Fitting a minibinder to the basic face of a THUMP domain

A surface rich in arginine and lysine poses an awkward chemical problem. Its charged groups are comfortable in water, so a binder that covers them has to offer well-placed salt bridges and hydrogen bonds in return, while making use of whatever nonpolar surface lies nearby. The target here, a THUMP domain-containing protein from Thermoproteota, has such a face, with basic strands and loops beside a helix that exposes a small hydrophobic patch.

The target sequence is: MSFNLIITCEPGRENIDWVFSQINSCIGTSYVIVRIRSSLILLAVSNPYEVWYNLKKCLYNKDTPIQRVIPVDEIVDPILDRVSRKAQEYALNRIPRDATYRVTLHGRLYSIDSSGRLVKISSMDAIKAIAEGIDRKVNLKNPDWVVYIRVVPYRRWSYVAAIGVAKAIVYKNIRVGEAVEPL

The starting minibinder, 66 residues long, is: MKLTKEEVKKLIKEYPELNREAYNNFINDKTGVFVEPYEGPAEKILELSEEEFEEFQTYLYFYLGL

All structures and binding outcomes here are computer predictions based on a model's assessment of the interface, not measurements.

At the start, the binder's second helix brings E21 to target R102 and T104, N28 to target G107 and R108, and D29 to target S122 and S123. The following loop sets E36 and E39 against target R150, with E39 also reaching R68. From the fourth helix, Y59 and F62 rest on target M124. Each variant is made from, and compared with, the best design so far, called the reference.

The first variant, F62V, comes out behind in the prediction. The phenylalanine ring spans target M124, I127 and K128, whereas valine reaches only M124. Binder Y63 gains contacts with target S123 and I127, but these apparently do not make up for the lost coverage.

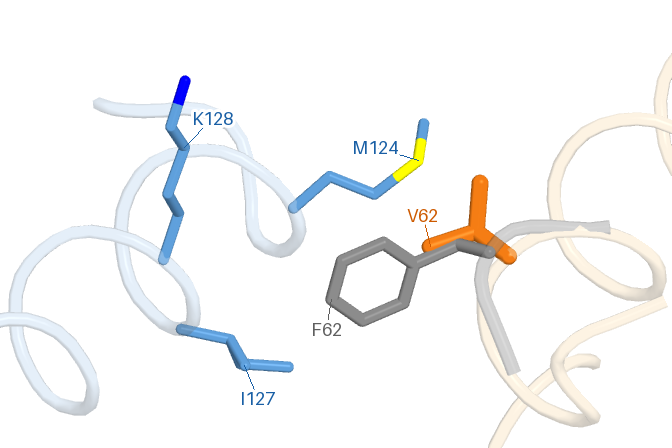
F62V beside target M124, I127 and K128, with the old side chain in gray, the new one in orange and target residues in blue. Here and below, any dashes link polar atoms that lie close in one sampled model; the discussion ignores those that don't recur across predictions.

With D29V+F62M+Y63W, predicted binding is greatly reduced, and the binder can no longer be placed reliably. Valine cannot reproduce the side-chain hydrogen bonds from D29 to target S123, and the other replacements reshape the fourth helix near target I127. Their separate effects are unknown.

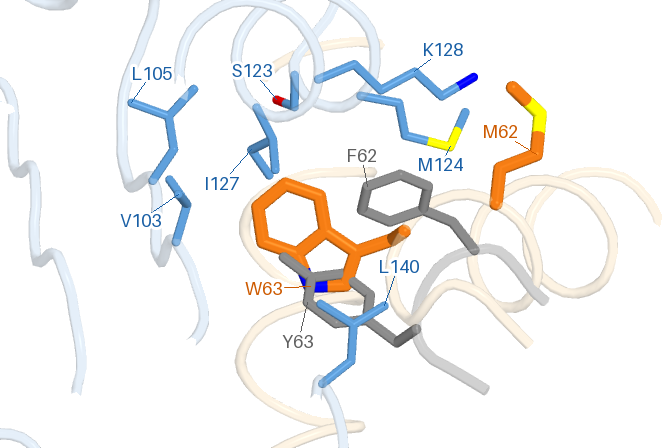
F62M and Y63W laid onto the reference pose, near target M124, I127, K128 and L140.

Y15W improves predicted binding and becomes the reference. Both rings at this loop position lie against target K141, and the larger indole may cover the lysine's hydrocarbon chain better. Binder Y63 also gains a hydrogen bond to target S123 and contact with I127, although it does so in F62V too.

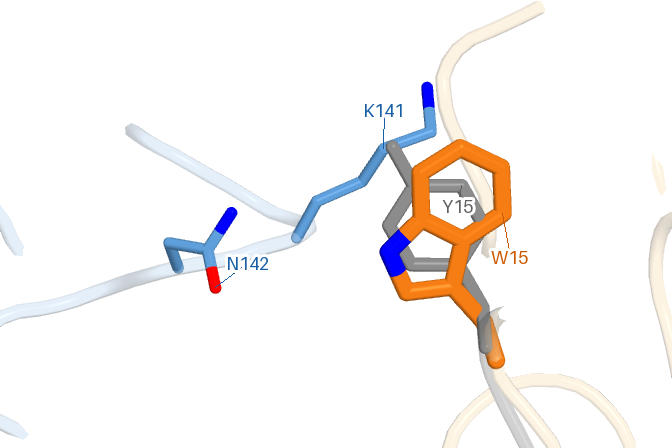
Y15W next to target K141 and N142.

D29F falls far behind in the prediction, leaving no dependable model of the complex. The aspartate accepts hydrogen bonds from both the backbone and side chain of target S123, at the start of a helix, where a carboxylate is typically welcome. A bulky ring can make neither bond and probably crowds the site.

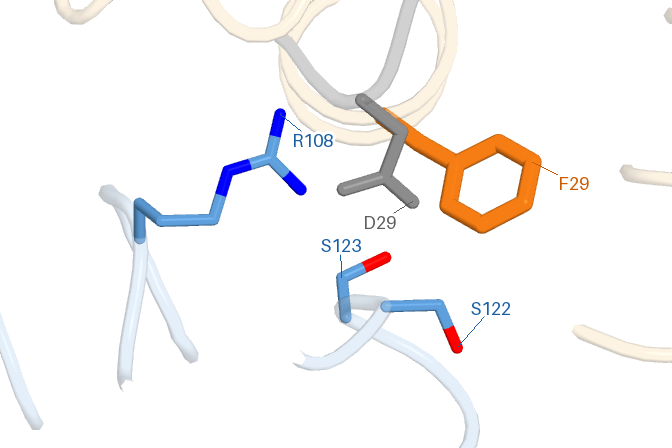
D29F overlaid on the reference pose, with target R108, S122 and S123.

Predicted binding is also sharply reduced for D29N+Y63D+L64H, whose position on the target is uncertain. Asparagine keeps the shape of D29 without its charge, Y63D puts a charge where a ring met target I127, and L64H alters a residue whose backbone bonds to target K141. Any of these could contribute.

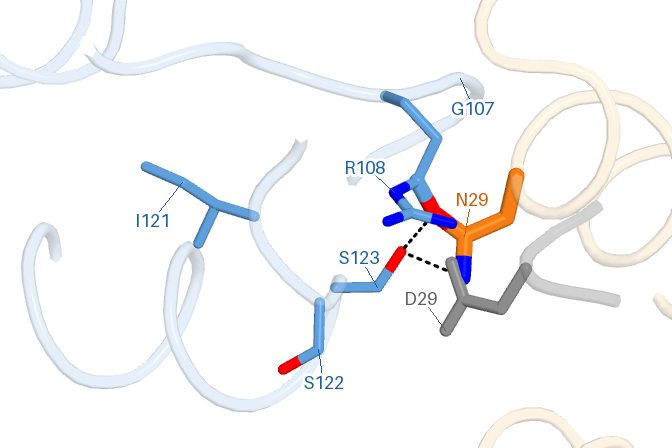
D29N among target G107, R108, S122 and S123.

E50K leaves predicted binding essentially unchanged and is not kept. Neither side chain at this fourth-helix position has a lasting contact with the target, which probably explains why reversing the charge matters so little.

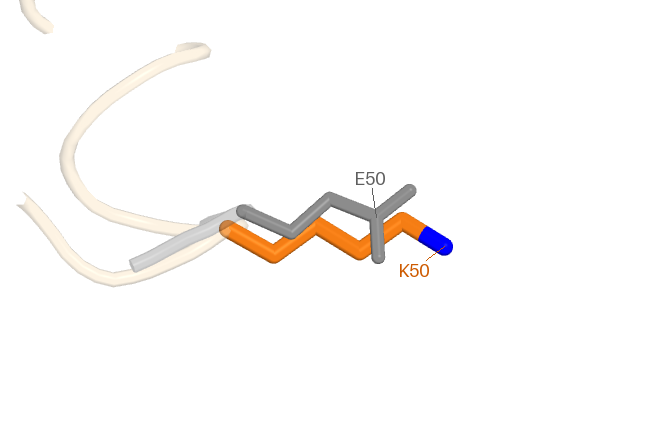
E50K, with no target residue close enough to draw.

R20G comes out far behind in the prediction, with no clear docking arrangement. The contacts do not explain this, since binder R20 sits near the like charge of target R68 and its removal might be expected to help. One possibility is that glycine destabilizes the second helix, which carries much of the interface.

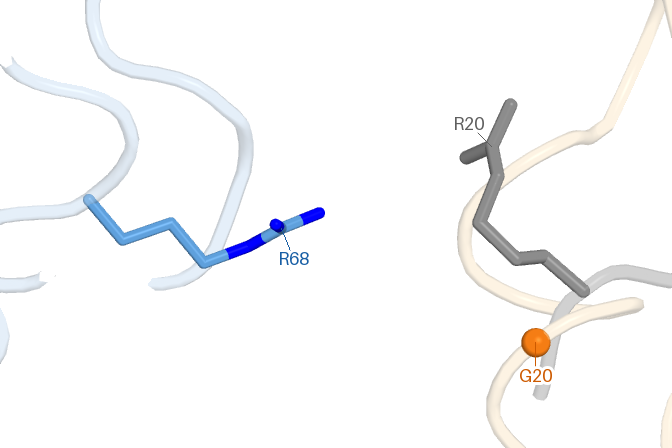
R20G near target R68.

E21S+N28R+E36D greatly reduces predicted binding, and no trustworthy complex emerges. In the reference, binder E21 and E36 form salt bridges with target R102 and R150, while N28 bonds to the backbone of target G107. The variant removes one acid, shortens the other and adds a positive charge near target R108, so no single cause can be assigned.

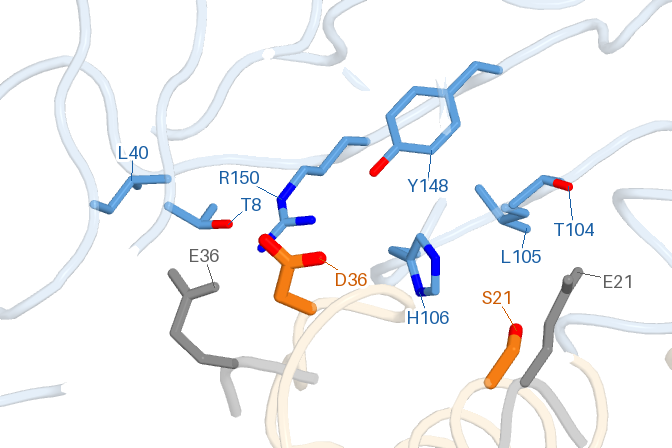
E36D and E21S superimposed on the reference pose, near target T104, H106 and R150.

E21D+F34P+Y63W ends up behind in the prediction. The shorter D21 keeps the salt bridge to target R102 but trades contact with T104 for a hydrogen bond to H106. In the binder's loop, P34 retains target Y159 and loses P153, while W63 leaves target S123 and I127 for R102 and L140. Binder E17 also loses its salt bridge to target R68. The new contacts seem a poorer set overall.

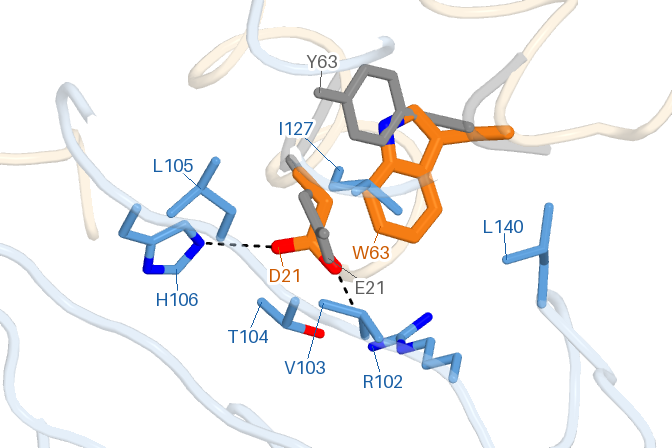
Y63W and E21D with target R102, T104, H106, I127 and L140.

For E36D+F62V+L64D, predicted binding is much reduced and the binder's placement is unresolved. F62V has already cost something alone. Here it is joined by a shorter acid facing target R150 and a charge in place of a leucine near target K141, either of which may add to the loss.

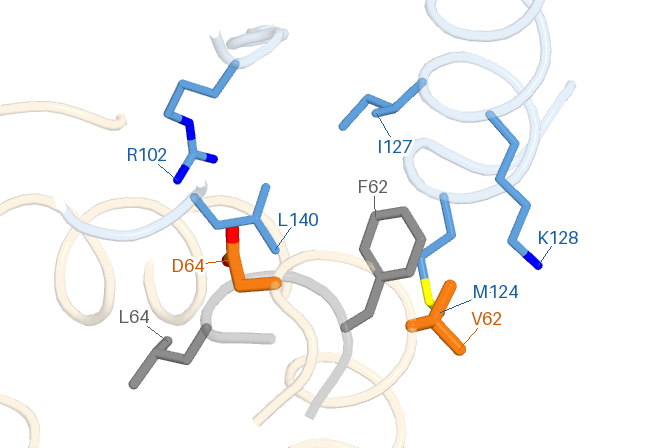
F62V and L64D laid onto the reference pose, beside target R102, M124, I127, K128 and L140.

E39N reduces predicted binding. The loop glutamate lies against target Q67 and R68 and forms a salt bridge with the arginine. Asparagine hydrogen bonds to both, which suggests that neutral polar contacts here are worth less than the charge pair.

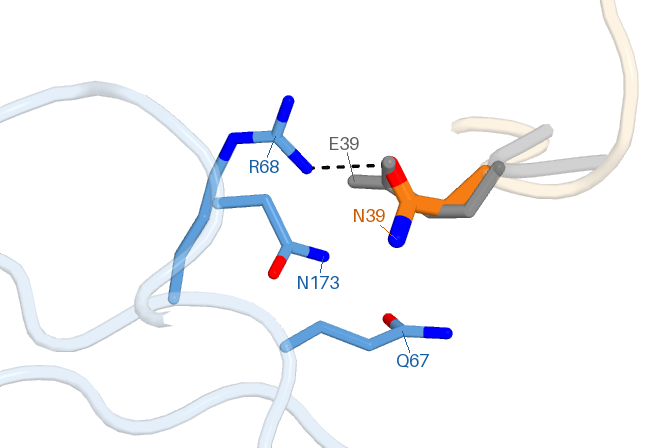
E39N near target Q67, R68 and N173.

P37W lands far behind in the prediction. The compact proline nestles against target H106 and R150, whereas tryptophan, for all its surface, finds no consistent partner. Proline probably supplies both a close fit and a backbone constraint that positions the nearby acids, E36 and E39.

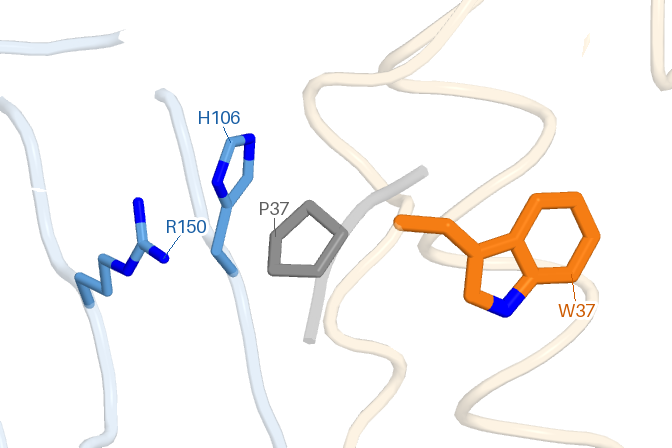
P37W beside target H106 and R150.

With N28Y, predicted binding is strongly reduced and the model finds no convincing fit. Asparagine sits close against target G107 and hydrogen bonds to its backbone. Such a near approach to the main chain likely leaves little room for a tyrosine ring.

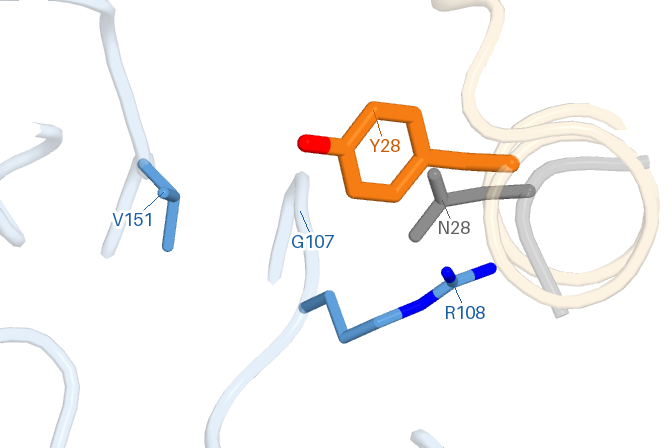
N28Y with target G107, R108 and V151.

F62Y comes out behind in the prediction. Tyrosine touches target M124, I127 and K128 just as phenylalanine does, so the contacts offer no explanation. The added hydroxyl may be costly to remove from water at this largely nonpolar patch.

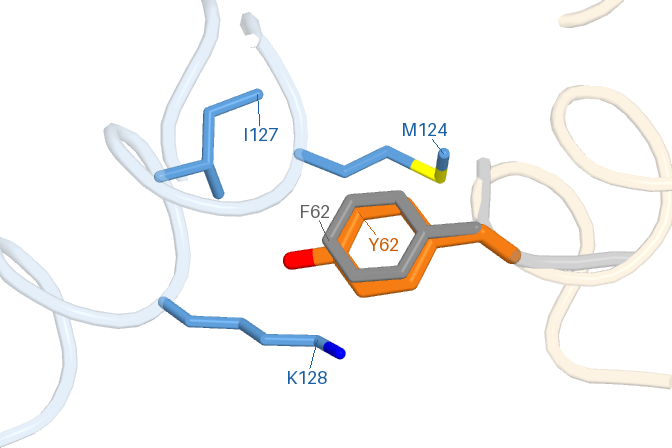
F62Y against target M124, I127 and K128.

W15Y+N19I+F53L comes out ahead in the prediction and is the new reference. Position 15 returns to tyrosine, still against target K141. Positions 19 and 53, in the second and fourth helices, have no persistent target contact before or after, while binder F34 shifts from target P153 to G107. Better packing within the binder is plausible, but the contacts do not establish a cause or single out a replacement.

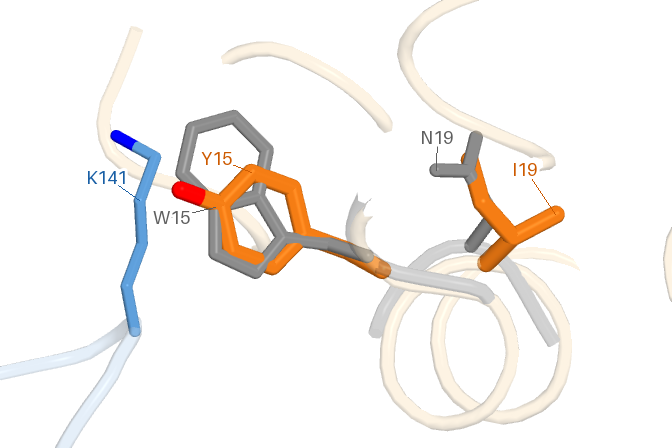
W15Y and N19I, with target K141.

Predicted binding is reduced by E17A. The glutamate, in the second helix, forms a salt bridge with target R68, and alanine has no regular contact at all. Binder E39 also stops lying against R68. Although N28 gains contacts with target G107, weaker engagement of the arginine appears to dominate.

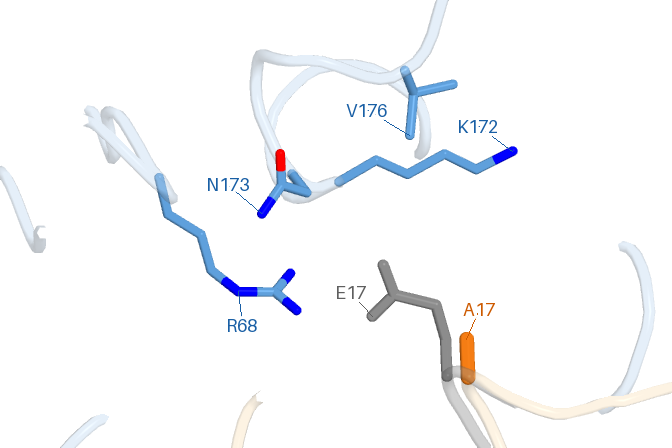
E17A near target R68, K172 and N173.

P37D trails far behind in the prediction. Its contacts look attractive: aspartate still touches target H106, hydrogen bonds to it and forms a salt bridge with R150. They cannot account for the loss, but together with P37W the result suggests that proline's shape and rigidity matter more than added polar bonds.

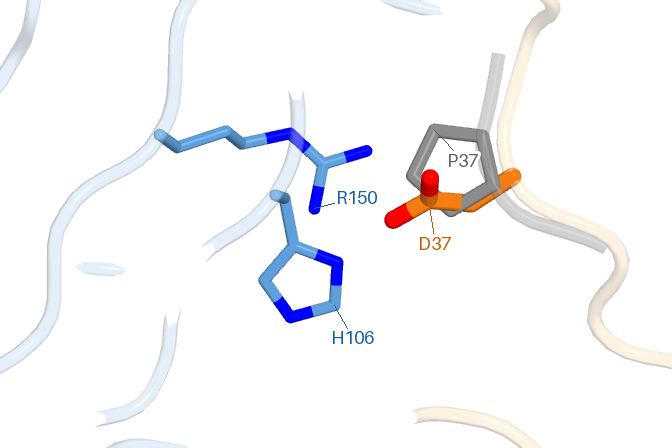
P37D beside target H106 and R150.

F34D improves predicted binding and is carried forward. The phenylalanine lies against target G107 and Y159. Aspartate gives up Y159, keeps G107, and settles against R108 with a hydrogen bond to its backbone. A small acid probably suits this basic loop and its accessible main chain better than a ring does.

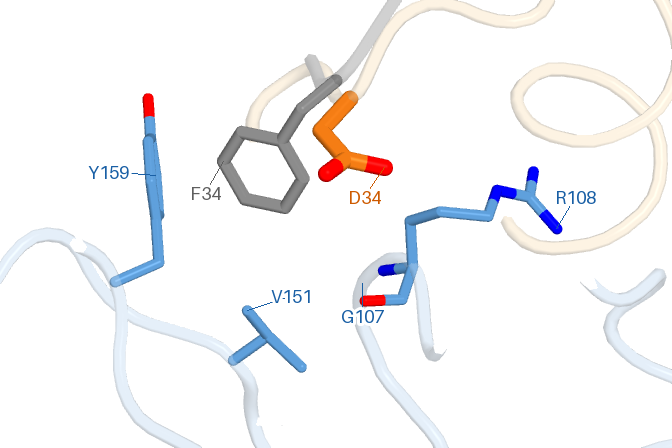
F34D among target G107, R108, V151 and Y159.

The best design is therefore N19I+F34D+F53L relative to the start, and it comes out far ahead of that start in the prediction, with a confidently modelled interface. Its sequence is: MKLTKEEVKKLIKEYPELIREAYNNFINDKTGVDVEPYEGPAEKILELSEEELEEFQTYLYFYLGL

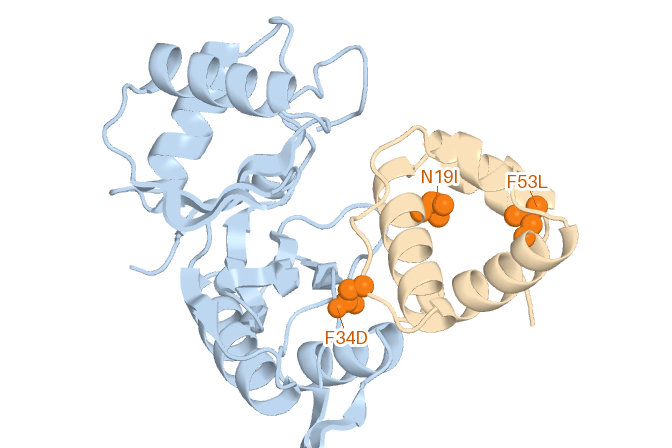
The final complex, with the target in pale blue, the binder in pale orange and the side chains of N19I, F34D and F53L as orange spheres.

The predictions favor acids placed precisely against this target's arginines: binder E17 and E39 at R68, E21 at R102, E36 at R150, and D29 and D34 at R108, with D29 also hydrogen bonding to target S123. They favor a small polar residue at binder position 28, proline at 37, and an aromatic ring at 15 against target K141. The target's hydrophobic patch around M124 and I127 is covered in the final model by binder Y59, F62, Y63 and L66, with phenylalanine preferred to valine or tyrosine at 62. Away from the interface, I19 and L53 are supported only as part of a combination.

The predictions argue against bulky rings at binder positions 28, 29 and 37, neutral replacements for the acids at 17 and 39, and glycine at 20. Even on so basic a surface, an extra acid is favored only in the right place: it helps predicted binding at 34 and greatly reduces it when it displaces the proline at 37.